# Minibinder substitutions against a bacterial YCII-related domain-containing protein

Target sequence: MAKAIKVSDLYSQPPGEFYLLYNLTMIIVLDRKITPEEFENAKEVYPDYIKTVVDTEKSVMAVGGEFHIDCEEALISQGSKLENLYGGGYRVSTKEVEYIAMSNFKPVLNKITYEVMDHEIRKKIYSLTKEYLEI

Starting binder: SEEDKEILKKIEEALKIIRRMLENDKFRKKGDHREIMIQLKILIAQVMQLMKETKDPEMKEEARKIRRELNRLLDFLDRGDNWIEVIVFVLEI

The two are predicted to dock like this:
Amino acid sequence: MAKAIKVSDLYSQPPGEFYLLYNLTMIIVLDRKITPEEFENAKEVYPDYIKTVVDTEKSVMAVGGEFHIDCEEALISQGSKLENLYGGGYRVSTKEVEYIAMSNFKPVLNKITYEVMDHEIRKKIYSLTKEYLEI
Amino acid sequence: SEEDKEILKKIEEALKIIRRMLENDKFRKKGDHREIMIQLKILIAQVMQLMKETKDPEMKEEARKIRRELNRLLDFLDRGDNWIEVIVFVLEI
Repeated sequence: MAKAIKVSDLYSQPPGEFYLLYNLTMIIVLDRKITPEEFENAKEVYPDYIKTVVDTEKSVMAVGGEFHIDCEEALISQGSKLENLYGGGYRVSTKEVEYIAMSNFKPVLNKITYEVMDHEIRKKIYSLTKEYLEI
Repeated sequence: SEEDKEILKKIEEALKIIRRMLENDKFRKKGDHREIMIQLKILIAQVMQLMKETKDPEMKEEARKIRRELNRLLDFLDRGDNWIEVIVFVLEI
């Protein structure tokens, strides 16, 4: 079941001064194709881009919001493990999948690049993003 | 532990300095932001190591909060050309 999560509900305190959209932003956790209404909400922060974080073990993804780390935390709040989470994006106008996120830098897990480099993980991200976000 | 607390203090002070540099216009060029982004990556590595090694649940959660803040700063700096689009989009709502 898809679930909308308000970013301000993920944290007990506001994160910092330059988080301008903290009280306005919703993140949608998907286990099925996004509805047109959900898609429009996921686009509200960036007009042509949707930030995504994929859980490759559970085959769910969090979409939307201003920062990948908030999508990551939304999935963790729903039971995901950090080692299974990979950030990326969906370019709306071209329907292209992107595999780059600052949250992908997790050196303690030997993940030292912003871009996901593992071919099998990239295939999983691609298939979930196309299945859940391409409408 | 007292060592963990001292490490956290140093990380928090470094973060405050970086935030003041960002508020100062002298780092608007993309190249200037890259140097700051390198320093943020170093801090993220230190914070995640603390998250992994500490046995204090409260310290682990504090380190996790700092990691989130560092990631937001990195993301903010990386989206340079998109900064104006985000502000305009919010103002139109």

Nothing was tested in the laboratory: all structures and effects on binding are computed predictions.

## R72K

The R72K substitution improved predicted binding over the starting design. In binder helix 3, Arg72 had rested against target Tyr19, Phe67 and Ile69 and formed a salt bridge with Asp70. Lysine gave up Tyr19 but kept the rest. The pose shifted, bringing binder Arg79 off target Glu66 and near the like-charged Lys51. These contacts did not explain the gain. The candidate became the incumbent.

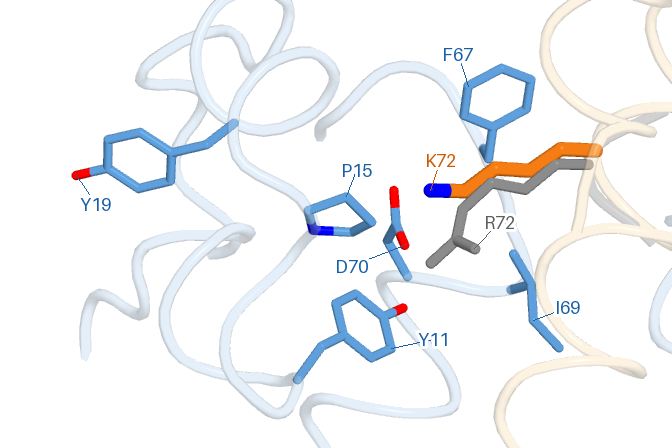
R72K, with the old side chain in gray, the new one in orange and target residues, including Phe67, Ile69 and Asp70, in blue. The close-ups each come from a single predicted structure, whose polar contacts are dashed; the text counts only contacts that most of the models share.

## R64K

The short version for R64K: likely much worse binding. Binder Arg64, in helix 3, had formed a salt bridge with target Glu73; with lysine, the complex could not be modelled with confidence. Charge alone was apparently insufficient, perhaps because the pairing needed arginine's reach and broad guanidinium group. Arg64 stayed.

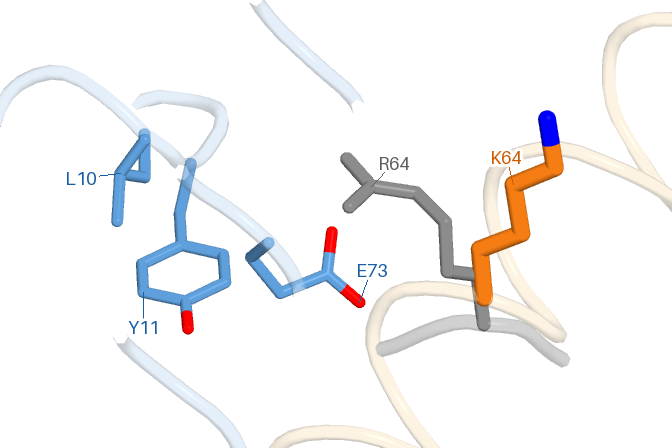
R64K laid onto the earlier design's pose, with target Leu10, Tyr11 and Glu73.

## D78W

According to the structural model, D78W increased binding. Binder Asp78, in helix 3, had lain against target Met102, while tryptophan reached Tyr114 as well. A large aromatic ring probably suited these largely nonpolar neighbors better than a carboxylate.

As the pose shifted, binder Lys41 gained a hydrogen bond to target Tyr114, and binder Asn71 packed against target Met102 and bonded to its backbone. Binder Arg67, Arg68 and Asp75 lost links to target Ser103, Tyr11 and Lys51, respectively. The new incumbent carried R72K and D78W.

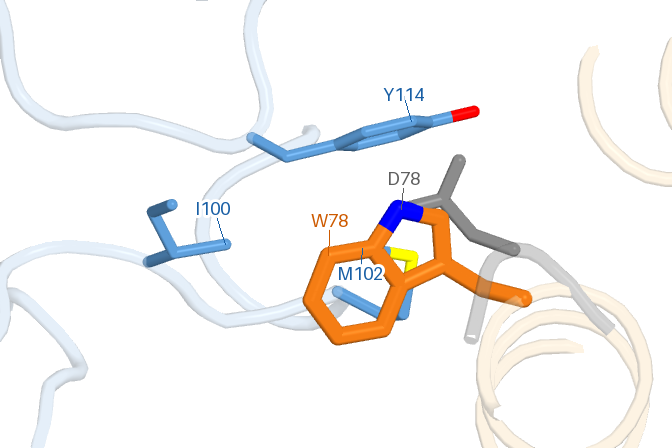
D78W, with the old binder laid onto the new pose, beside target Ile100, Met102 and Tyr114.

## M51H

M51H brought no predicted change from the incumbent. Neither methionine nor histidine at this helix 2 position of the binder held a steady contact with the target. Although the pose moved, there was no benefit to carry forward.

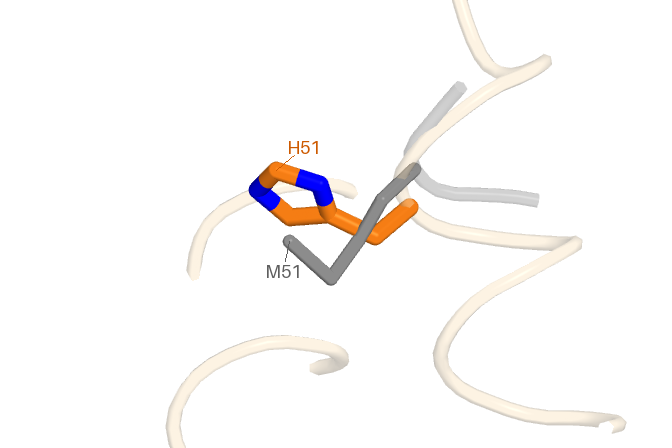
M51H, with no target residue close enough to be drawn.

## V90N

What V90N did to predicted binding was reduce it. Neither side chain, in binder helix 4, engaged the target consistently, and the shifted pose even restored the salt bridge from binder Asp75 to target Lys51. The contacts left the loss unexplained, though a polar asparagine may have disturbed the binder's own packing. Val90 was retained.

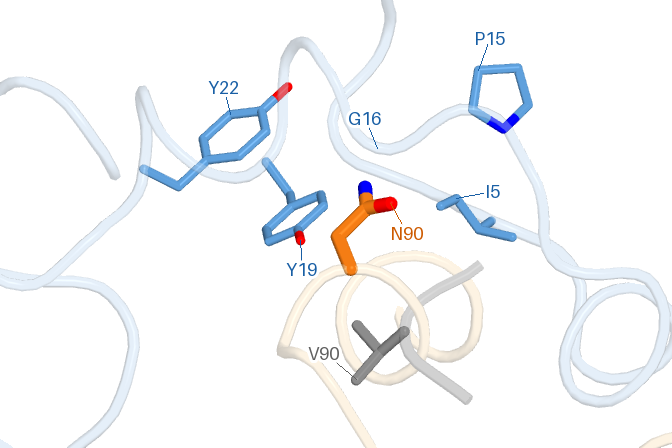
V90N, with the old binder laid onto the new pose, and target residues including Pro15, Tyr19 and Tyr22.

## K72Q

For K72Q, the forecast was much worse binding. The neutral glutamine still touched target Phe67 but lost Ile69 and the salt bridge to Asp70. In the altered pose, binder Leu74 reached target Tyr114, while binder Lys41 and Asn71 surrendered the contacts gained with D78W. Arginine and lysine had both paired with Asp70, suggesting that this position needed a long, positive side chain. Lys72 stayed.

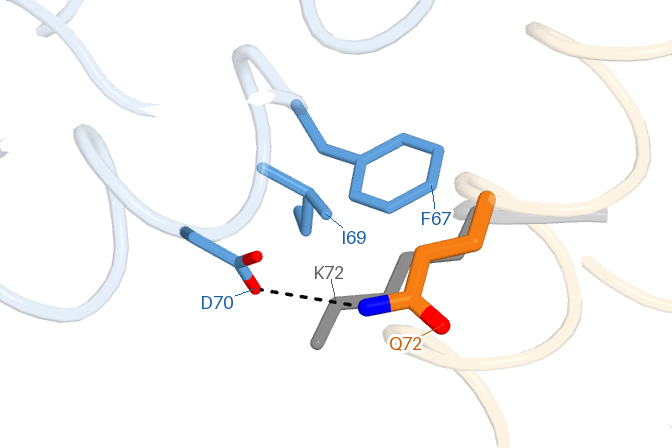
K72Q beside target Phe67, Ile69 and Asp70.

## M48N

In the model, M48N sharply decreased binding. Met48, in binder helix 2, had nestled against Lys106 and Val108 in a target loop, and its replacement left no reliable pose. The shorter, polar asparagine probably could not supply the same hydrophobic contact. The candidate was dropped.

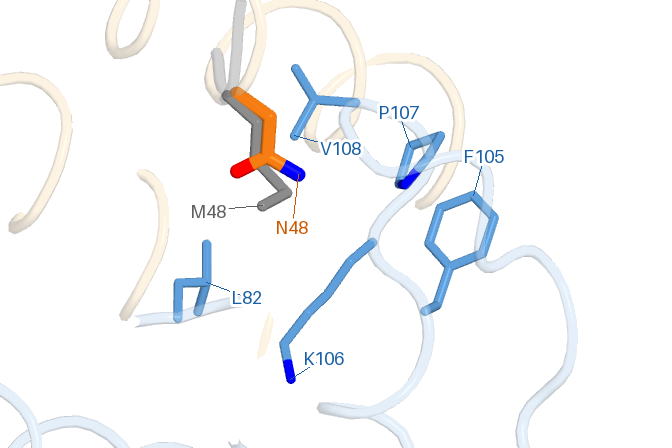
M48N laid onto the earlier design's pose, with target residues including Lys106, Pro107 and Val108.

## F76K

F76K was a predicted improvement on the incumbent. In binder helix 3, both phenylalanine and lysine lay against target Phe67, the latter presumably through its hydrocarbon stem. The pose shifted: binder Arg68 regained target Tyr11, binder Asp75 recovered its salt bridge with target Lys51, and binder Arg79 hydrogen-bonded to target Tyr46. Since lysine found no new partner itself, the benefit may have come from this reseating. F76K joined R72K and D78W in the incumbent.

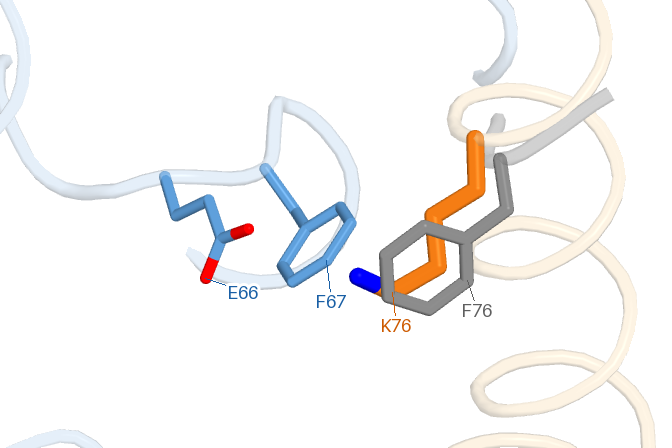
F76K, with the old binder laid onto the new pose, beside target Glu66 and Phe67.

## Q49R

Q49R did essentially nothing to predicted binding. Glutamine and arginine at this binder helix 2 position both only grazed target Val108, which offered no complementary charge. Binder Glu92 picked up target Phe18, while binder Trp78 lost a contact it had by then made with target Ile100. The incumbent stood.

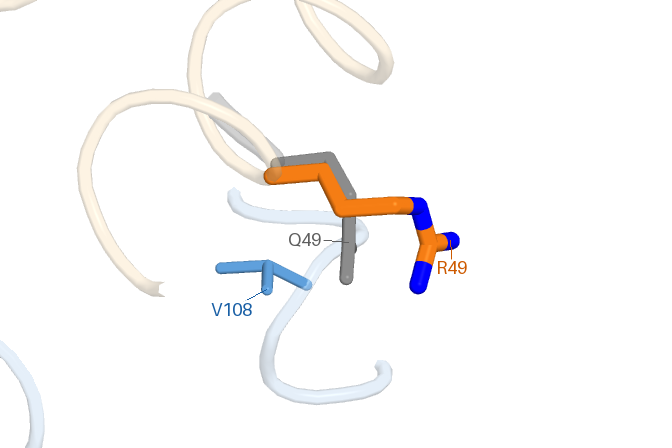
Q49R beside target Val108.

## D25G

The verdict on D25G: likely worse binding. This binder loop position had no lasting target contact with either residue. Binder Val88 and Glu92 gained contact with target Phe18, and binder Arg79 stopped packing against target Glu66. The cause was unclear, although glycine may have loosened the loop. Asp25 was kept.

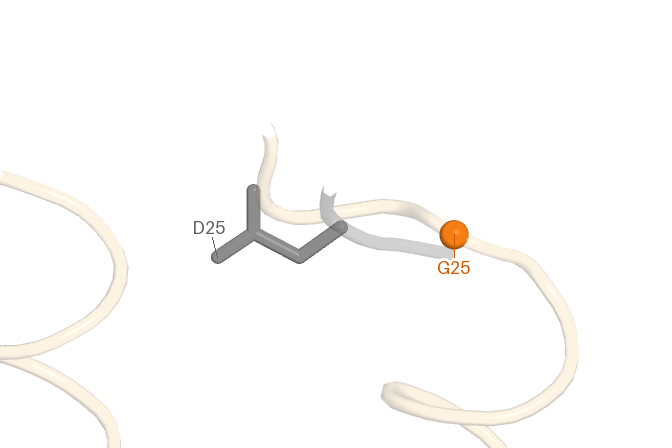
D25G, with the old binder laid onto the new pose and no target residue close enough to be drawn.

## R79E

According to the model, R79E decreased binding. Arg79, in binder helix 3, had hydrogen-bonded to target Tyr46, packed against Glu66 and Phe67, and formed a salt bridge with Glu66, despite the nearby positive Lys51. Glutamate traded all of this for a salt bridge with Lys51. Relieving that repulsion apparently did not repay the loss, and Arg79 stayed.

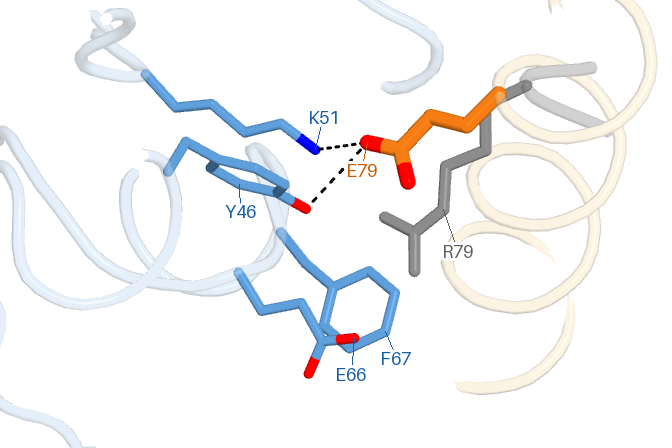
R79E among target Tyr46, Lys51, Glu66 and Phe67.

## E61Y

E61Y came out level with the incumbent in predicted binding. Binder Glu61, in helix 3, had no steady partner on the target, whereas tyrosine hydrogen-bonded to the backbone of target Ser12. Binder Trp78 meanwhile lost target Ile100. The new bond brought no net advantage, and the substitution was not adopted.

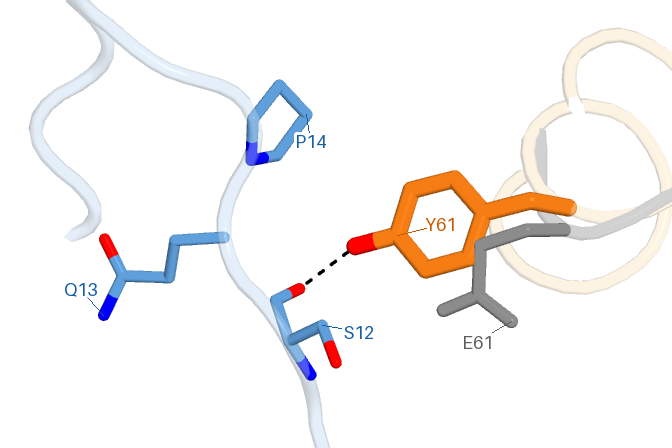
E61Y beside target Ser12, Gln13 and Pro14.

## K65T

The effect of K65T on predicted binding was negligible. Binder Lys65, in helix 3, had only brushed target Ser12, and the shorter threonine made no stable contact. Binder Trp78 again slipped off target Ile100. Neither contact seemed to matter much, and the incumbent remained.

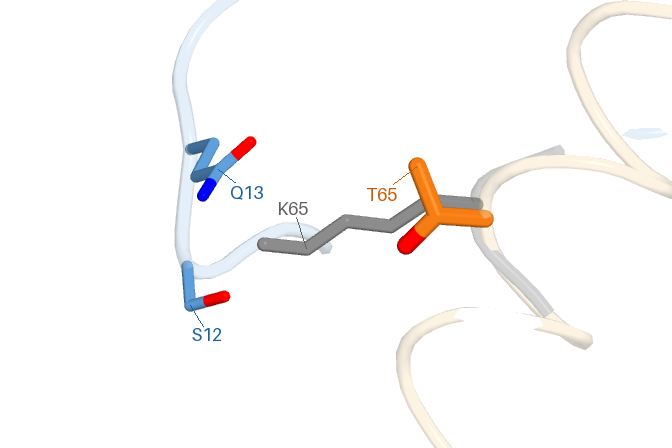
K65T near target Ser12 and Gln13.

## R79K

The short version for R79K: likely worse binding. Lysine remained close to the positive target Lys51 but lost arginine's contacts with Tyr46, Glu66 and Phe67. Binder Lys41 also stopped packing on target Tyr114, and the salt bridge from binder Asp75 to target Lys51 broke. Together with R79E, this suggested that arginine's shape and hydrogen bonding mattered beyond its charge. Arg79 was retained.

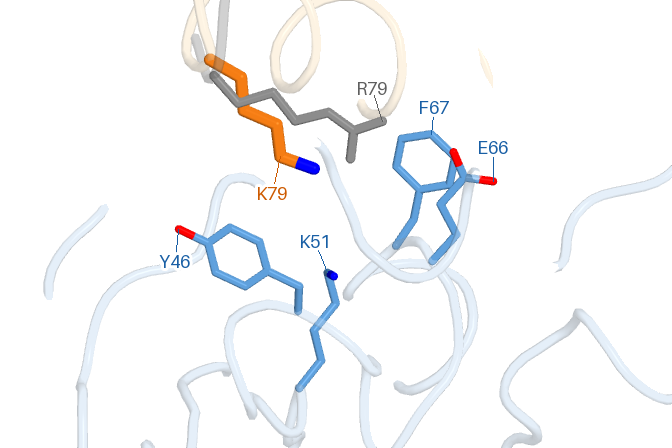
R79K among target Tyr46, Lys51, Glu66 and Phe67.

## N71D

The structural model had N71D greatly decreasing binding. Asn71, in binder helix 3, had packed against target Ile69 and Met102 and hydrogen-bonded to the backbone of Met102 and Ser103. Aspartate touched Ile69 and Ser103 without those bonds. Unlike an amide, its carboxylate could not donate hydrogen bonds to backbone carbonyls, a plausible cause of the loss. Binder Arg67 gained target Ile69, but binder Lys41 lost its bond to target Tyr114, and binder Trp78 left target Ile100. Asn71 stayed.

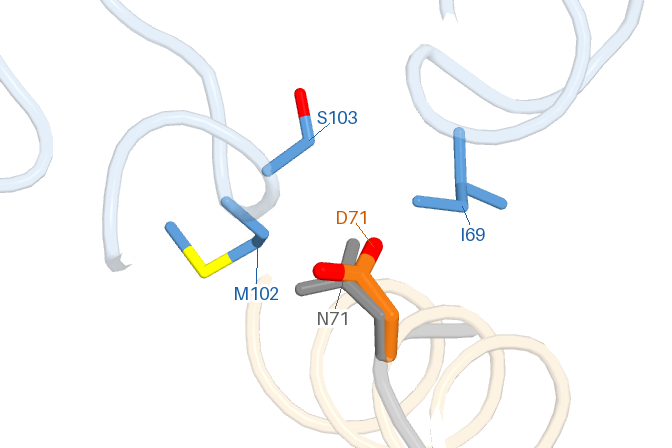
N71D beside target Ile69, Met102 and Ser103.

## K65R

K65R registered no predicted change from the incumbent. Arginine, like threonine, did not maintain binder Lys65's glancing contact with target Ser12. The position appeared tolerant of both size and charge, and the candidate was set aside.

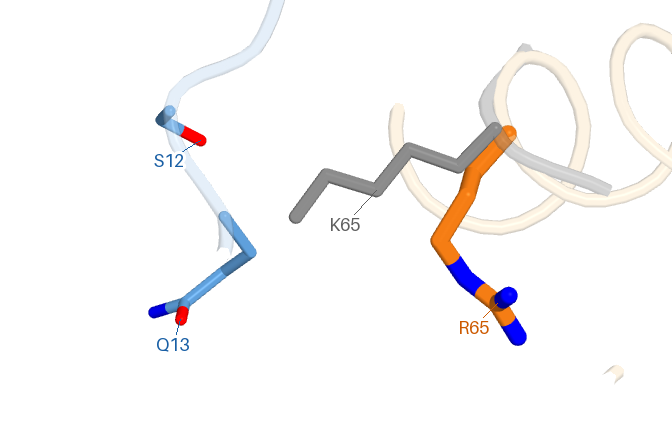
K65R near target Ser12 and Gln13.

## Q49H

What Q49H did to predicted binding was essentially nothing. Histidine lost binder Gln49's faint touch on target Val108 at no evident cost. As with arginine, this suggested a peripheral position, and the incumbent was unchanged.

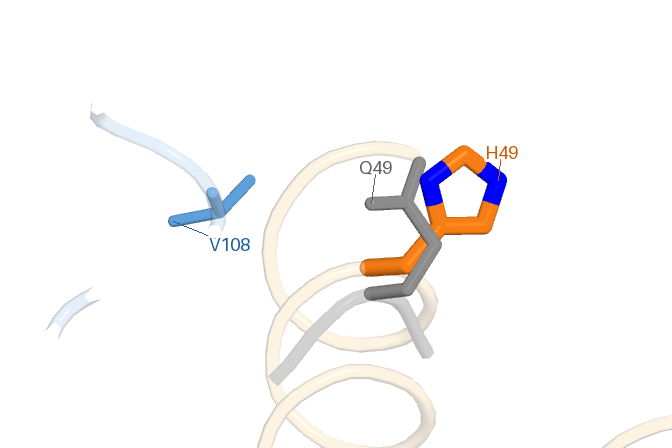
Q49H near target Val108.

## The final design

The best design combined R72K, D78W and F76K. Its predicted binding was far better than that of the starting binder, and its interface was modelled with confidence.

Final binder: SEEDKEILKKIEEALKIIRRMLENDKFRKKGDHREIMIQLKILIAQVMQLMKETKDPEMKEEARKIRRELNKLLDKLWRGDNWIEVIVFVLEI

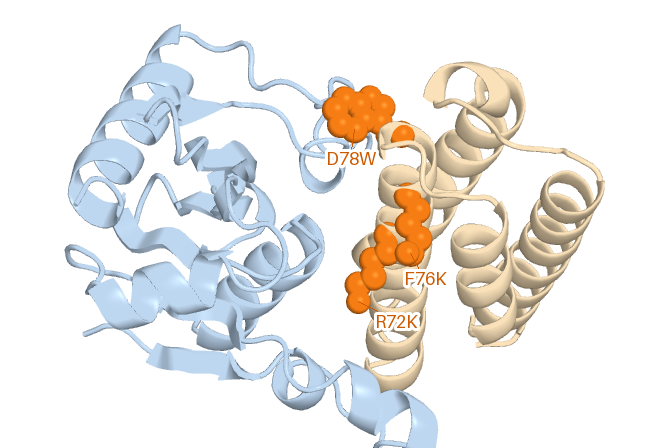
The final complex, with the target in pale blue, the binder in pale orange and the side chains that differ from the start as orange spheres.

## What the predictions favored

Binder helix 3 carried most of the interface. The predictions favored arginine at binder position 64, facing target Glu73, and at 79, facing target Tyr46, Glu66 and Phe67. Position 72 needed a positive side chain for target Asp70, with lysine preferred to arginine. Position 71 suited an amide able to bond to the target backbone at Met102 and Ser103. Tryptophan beat aspartate at 78, beside target Met102 and Tyr114, and lysine beat phenylalanine at 76, beside target Phe67.

In binder helix 2, the long, nonpolar Met48 was favored against target Lys106 and Val108. Binder Lys41, Ile44 and Ala45 also contacted the target, as did Arg67, Arg68, Leu74 and Asp75, but none was varied, so their requirements remained untested.

The changes to avoid, on these predictions, were lysine in place of binder Arg64 or Arg79, a neutral residue at 72, an acid at 71 or 79, and a short polar residue at 48. Lack of target contact did not make a position safe, as V90N and D25G both lowered predicted binding. The substitutions tried at binder positions 49, 51, 61 and 65 were tolerated but offered no predicted gain.